Interviewer: How does a binder grip a surface where aromatic rings and prolines sit among charged side chains? That is the problem posed by this tautomerase cis-CaaD-like domain-containing protein.

The target is: MPLYTLTTQHGALSSDAKAKLAMELTNLHSDFAGVPKNWVHVVFQDYAPGSGFTAGEPAATAALTLLMRAGRPPEYKRELIQRLWKLFQTATGAPDDQIVIGIQDVPASQAMEMGQVMPDVANE

The starting minibinder is: SEAERRMKERAREVLRRAYEAASTAEEFLENLARAAEEEAAEGHEAVAEMLDALANGEWYKRQVIKLWEEERDSPEFLEKVVDLGLDIYYNGR

Folding the sequences together gives this model.
């Protein structure tokens, strides 16, 4: 973990733009957190034109969700999400009112990678 | 677990040595980076990853510098640096 899931209208990002953004997300996360790049996963999930809506109106609405381990302080997450906003807005060219970014925390006991359930954080 | 206790004890000892050999925040960070390489070479992966993040991760590096500049003479300094490093151990994967 971390896992980045990017949901955009089909055609909003070319295959080359997706590859570039995946690399940039991986570098941003690794540089910010000081963790190895091979921990970072990025998946794109395109939706058909006509299936995006903002304020009830058709839009090329763009979303980024980061699934990460719980336990980082609010200011860490706030700073990270601000950097993610700049990168995602630049890559998509989407207007600010058509972008949403969210972090979803997961407890260690509910995360598995490398075939292993992660150690619990909180019990000190 | 015993493995976690050994990791914490080793991390604390390595951080203490890095602190004692440093006169500036920059020297402390350089000592952490060097110690990370040494710990990796000795097979202490968790400690190495912690030290590398503290020395080279943008967020953690800034927290270490801030702690050094504001609290390096506090008796709580080393434990606060250990606490930052435990974020990496518990939350980094």
């Amino acid at each position: 973990m971390p896992l980045y899931t990017l949901t955009t209208q089909h055609g909003a990002l070319s295959s080359d733009a997706k590859a570039k953004l995946a690399m940039e997300l991986t570098n941003l996360h690794s540089d910010f957190a000081g963790v190895p790049k091979n921990w970072v996963h990025v998946v794109f999930q395109d939706y058909a034109p006509g299936s995006g809506f903002t304020a009830g109106e058709p839009a090329a609405t763009a979303a980024l969700t980061l699934l990460m381990r719980a336990g980082r302080p609010p200011e860490y997450k706030r700073e990270l999400i601000q950097r993610l906003w700049k990168l995602f807005q630049t890559a998509t060219g989407a207007p600010d009112d058509q972008i949403v970014i969210g972090i979803q925390d997961v407890p260690a006991s509910q995360a598995m990678e490398m075939g292993q359930v992660m150690p619990d954080v909180a019990n000190e | 677990s015993e493995a976690e206790r050994r990791m914490k004890e080793r991390a604390r000892e390595v951080l203490r040595r890095a602190y004692e050999a440093a006169s500036t925040a920059e020297e402390f960070l350089e000592n952490l980076a060097r110690a990370a390489e040494e710990e990796a070479a000795e097979g202490h992966e968790a400690v190495a990853e912690m030290l590398d993040a503290l020395a080279n991760g943008e967020w953690y590096k800034r927290q270490v510098i801030k702690l050094w500049e504001e609290e390096r003479d506090s008796p709580e300094f080393l434990e606060k640096v250990v606490d930052l490093g435990l974020d990496i151990y518990y939350n980094g994967r």

Designer: It has to cover nonpolar surface without stranding charges. Every structure here, and every gain, loss or tie, is computed rather than measured.

Interviewer: Would dropping D87R with R93Y mean missing a better binder?

Designer: No, predicted binding is about the same. Binder position 87 stays at the interface's edge, and the terminal residue leaves target Trp39 at no evident net cost. The start remains the incumbent.

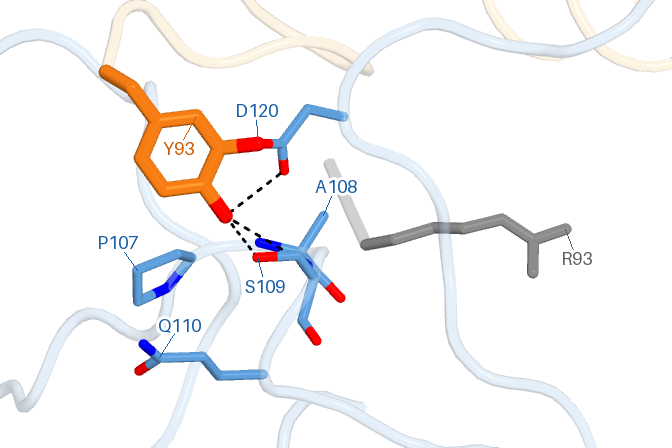
R93Y near target Ala108, Gln110 and Asp120, with the old binder overlaid on the new pose, the old side chain gray, the new orange and target residues blue. These views use one predicted model apiece and draw its polar contacts as dashes; the text counts only contacts that most of the models share.

Interviewer: Characterise the outcome of W59Y, Y60K and Y90L.

Designer: Predicted binding is severely impaired, with no reliable pose. In the incumbent, Trp59 lies against target Phe32, Glu75, Tyr76 and Glu79, Tyr60 hydrogen-bonds to target Arg72, and Tyr90 meets target Val121. Lost aromatic packing is a plausible cause.

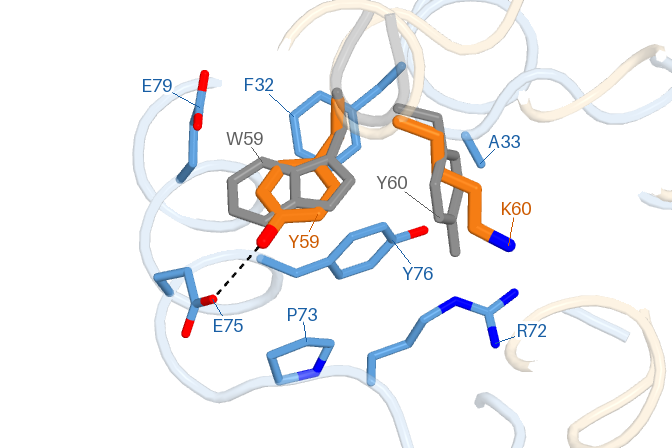
W59Y and Y60K beside target Phe32, Arg72 and Tyr76.

Interviewer: In what direction, if any, would E58L with R93K move binding?

Designer: It is predicted to stay put. Leu58 gives up a salt bridge to target Arg83 but keeps the backbone bond to target Asp31 and the packing against Phe32. Lys93 still meets target Trp39 and adds Met118.

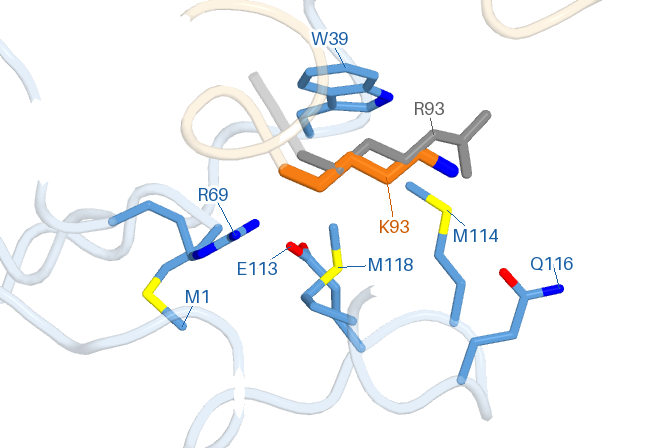
R93K among target Trp39, Glu113 and Met118.

Interviewer: I'm tempted to drop G57I with Y90V. Would I miss anything?

Designer: No, predicted binding declines, and the pose is uncertain. The binder's Gly57 sits in a loop skimming target Asp31 through Gly34, where isoleucine may not fit. Losing the binder's Tyr90 ring could also contribute.

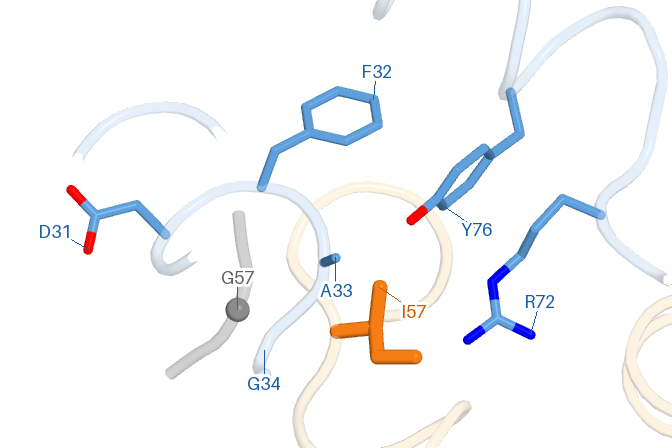
G57I beside target Asp31 through Gly34.

Interviewer: How would you characterise A53G with N91L?

Designer: Greatly improved binding is predicted, making this the incumbent. Leu91 keeps asparagine's backbone hydrogen bond to target Arg72 and adds packing against target Arg69, Gly71 and Arg72. Arginine's hydrocarbon stem can suit leucine. Gly53 eases away from target Gly34, so the credit cannot be assigned to either mutation alone.

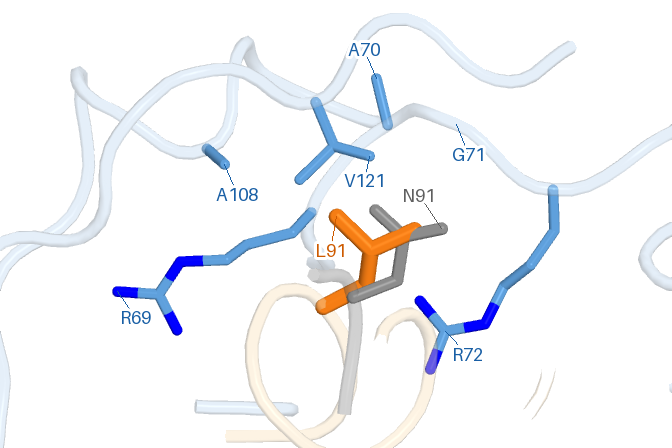
N91L among target Arg69, Gly71 and Arg72.

Interviewer: Which way would G53A with Y60P move binding?

Designer: Sharply downward, in the prediction. Ala53 regains target Gly34, but Pro60 cannot make tyrosine's hydrogen bond to target Arg72, and the binder's Leu91 loses its bond there too. Proline may also strain the binder's fourth helix.

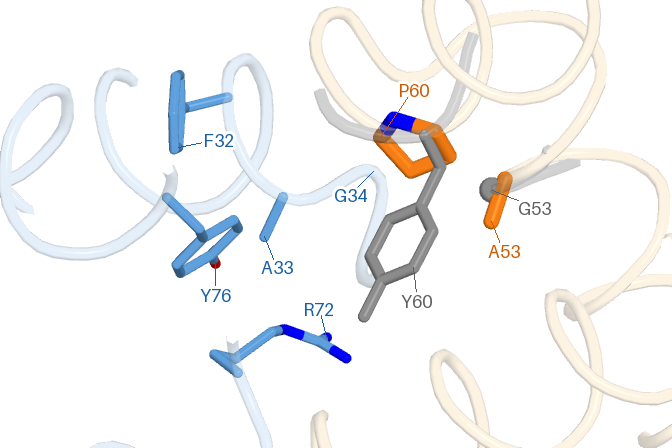
Y60P and G53A near target Ala33, Gly34 and Arg72.

Interviewer: Would skipping K8Y, L91N and G92S cost me a better binder?

Designer: No, predicted binding falls steeply. Asn91 retains only target Arg72 from leucine's contacts, while Ser92 puts a side chain against target Val35 and Trp39. Binder position 8 stays clear of the target, so lost packing or new crowding seems likelier.

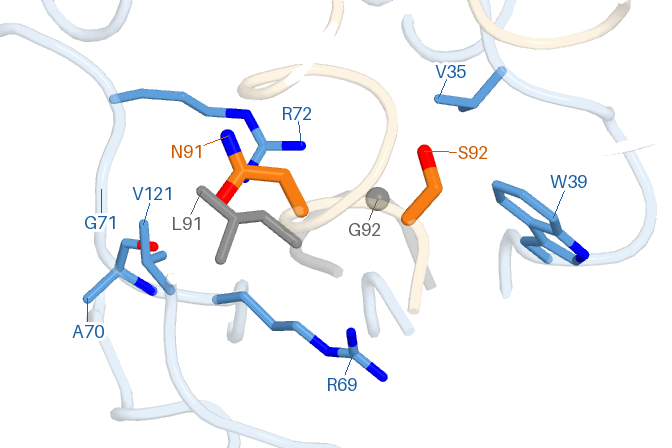
L91N and G92S near target Val35, Trp39 and Arg72.

Interviewer: Describe the outcome of E79R, D83N and D87E.

Designer: Predicted binding improves, and all three carry forward. Asn83 rests against target Asn123 and hydrogen-bonds to the backbone of target Glu124, where aspartate only grazed the area. The binder's Arg79 has no lasting contact, and Glu87 just brushes target Arg72. Less negative charge near the target's acidic end may help.

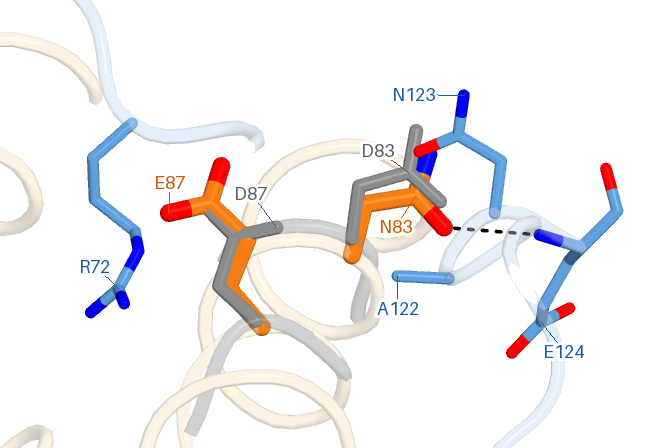
D83N and D87E near target Arg72, Asn123 and Glu124.

Interviewer: Where would V82N with N83S take binding?

Designer: It stays level in the prediction. Neither new residue holds the target, so the Asn83 contacts vanish. They may be dispensable, or offset as the binder's Tyr60 bonds to target Arg72 and its Arg93 meets target Met114.

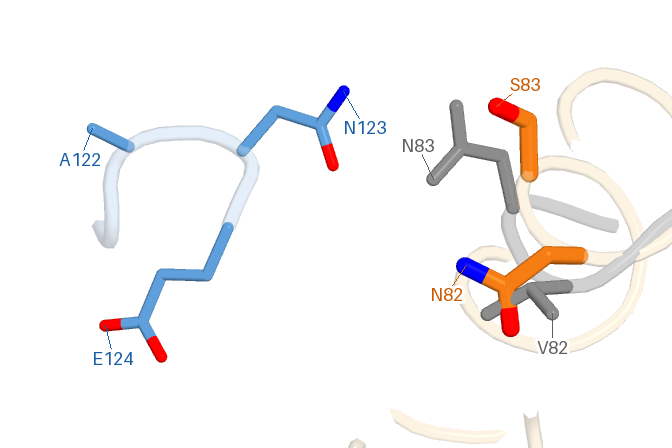
N83S and V82N near target Ala122 through Glu124.

Interviewer: Would I lose a better variant by dropping R62V with Y90I?

Designer: No, expected binding declines. Val62 forfeits the salt bridge to target Glu79. Ile90 keeps target Met118 but loses Pro119 and Ala122, which tyrosine reached. Either loss could matter.

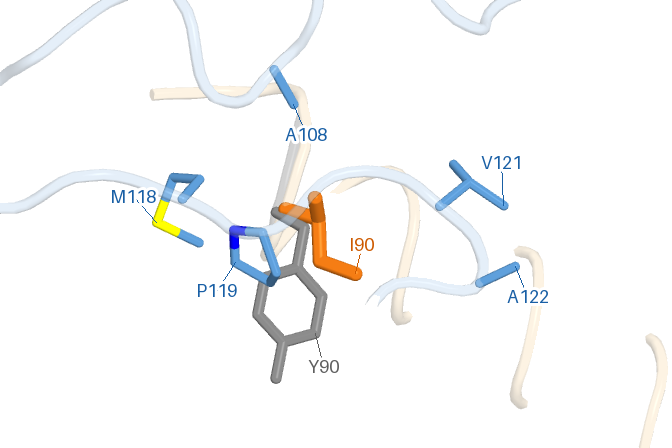
Y90I beside target Met118, Pro119 and Ala122.

Interviewer: Characterise E87W with L91Q.

Designer: Modelled binding is much weaker. Trp87 gains contact with target Gly71 and a hydrogen bond to target Asn123, but Gln91 keeps only the backbone bond to target Arg72. Losing leucine's packing may outweigh those gains.

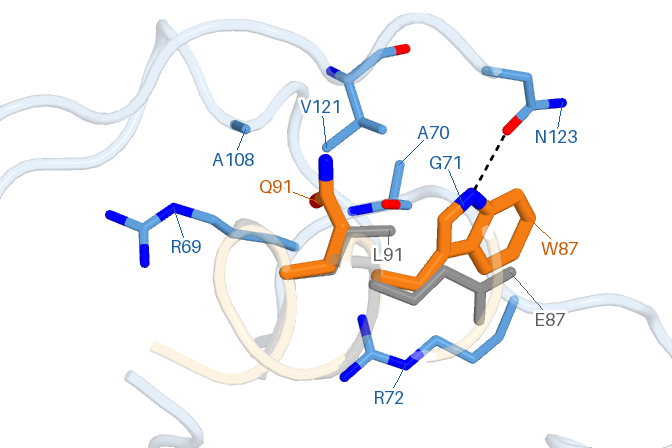
L91Q and E87W near target Gly71, Arg72 and Asn123.

Interviewer: In what direction would G57M with N83K move things?

Designer: Predicted binding drops heavily, leaving no trustworthy pose. As with isoleucine, a side chain at binder position 57 may crowd the target around Phe32 or distort the binder's loop. Lys83 also replaces a residue bonded to target Glu124.

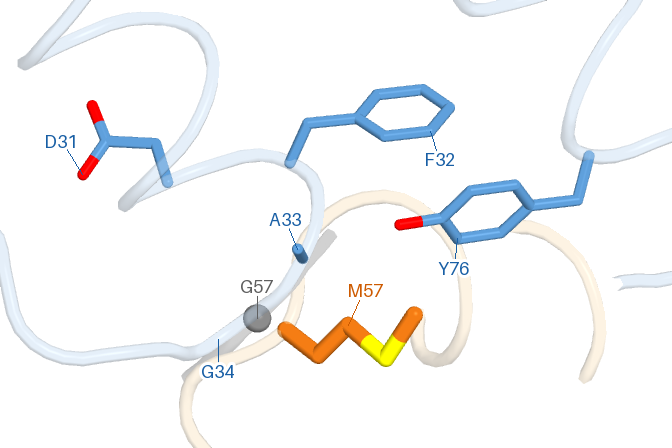
G57M near target Asp31, Phe32 and Gly34.

Interviewer: Suppose I drop E49I with Y89V. Do I miss a better binder?

Designer: Yes, it is predicted to bind better and becomes the incumbent. Ile49 meets target Pro36 and Trp39 just as glutamate did, but a nonpolar side chain plausibly suits those rings better. Val89 only grazes the target. The binder's Arg79 also reaches target Glu124, and its Leu91 target Val121, so the gain has several possible sources.

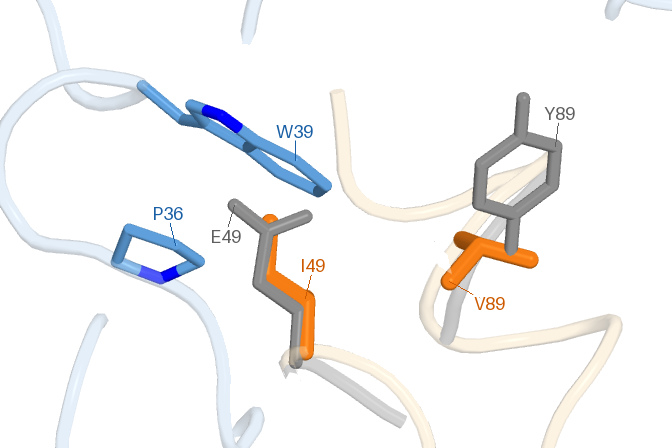
E49I and Y89V beside target Pro36 and Trp39.

Interviewer: What is the outcome of R79Q with Y90Q?

Designer: Predicted binding is essentially unchanged, although Gln79 leaves target Glu124 and Gln90 leaves target Pro119. The contacts don't explain that tolerance, but it cautions against blaming earlier losses on the binder's Tyr90 substitutions.

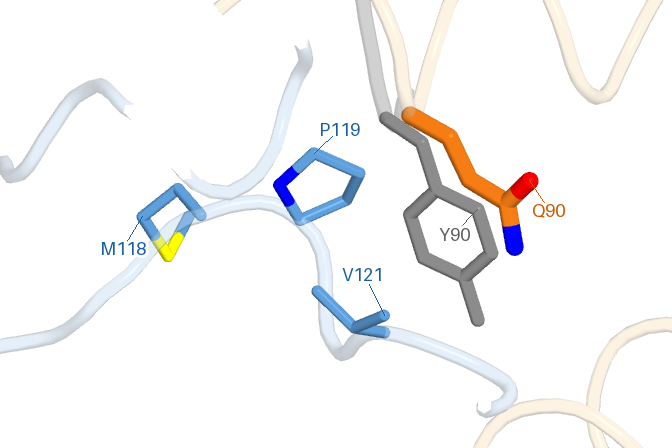
Y90Q near target Met118, Pro119 and Val121.

Interviewer: Which way does binding go with I49H and L91E?

Designer: Far downward, by prediction. His49 retains target Pro36 and Trp39. Glu91 forms a salt bridge with target Arg72 and a hydrogen bond to target His29, but the pose shifts and packing against target Arg69, Gly71 and Val121 disappears. Burying a charge may cost more than those bonds repay.

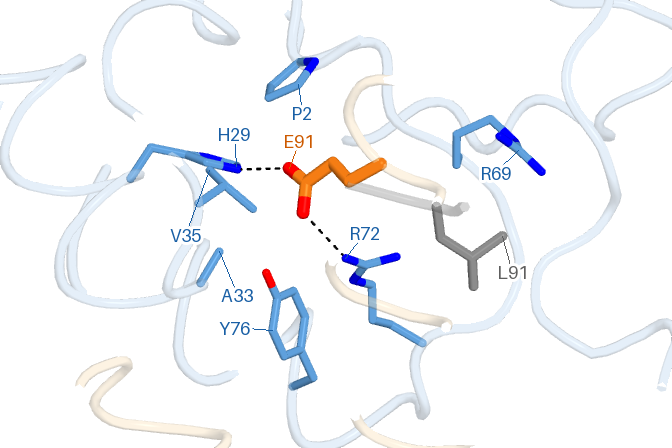
L91E among target Pro2, His29 and Arg72.

Interviewer: Would leaving out E4R with L86S sacrifice a better binder?

Designer: No, expected binding is about equal. Arg4 only skims target Pro119 and Asp120, and Ser86 gives up faint contacts with target Val121 and Ala122. Both positions look peripheral.

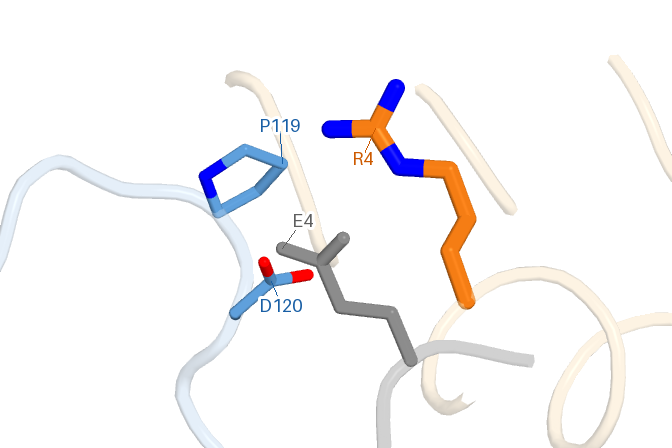
E4R near target Pro119 and Asp120.

Interviewer: Which variant is best overall?

Designer: The one carrying E49I, A53G, E79R, D83N, D87E, Y89V and N91L, predicted to bind far better than the start, with a confidently modelled interface.

Its sequence is: SEAERRMKERAREVLRRAYEAASTAEEFLENLARAAEEEAAEGHEAVAIMLDGLANGEWYKRQVIKLWEEERDSPEFLRKVVNLGLEIVYLGR

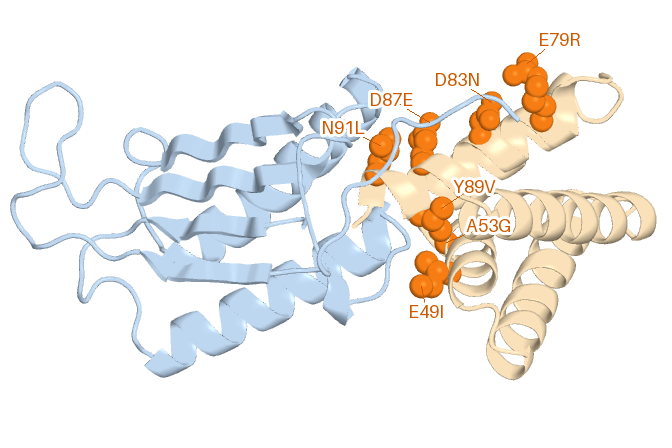
The final complex, with the target pale blue, the binder pale orange and side chains that differ from the start as orange spheres.

Interviewer: What does this target want from a binder?

Designer: The predictions favor leucine at binder position 91 against the target's Arg69 to Arg72 stretch, and a nonpolar residue at 49 over target Pro36 and Trp39. They favor keeping the binder's aromatic Trp59 and Tyr60 around target Phe32, Ala33 and Tyr76, its Arg62 opposite target Glu79, and less acidity facing target Glu124. Binder positions 58, 90 and 93 tolerate some change.

They disfavor polar or charged residues at binder position 91, bulk in place of Gly57, and proline at 60. Since the mutations come in groups, each preference remains an inference.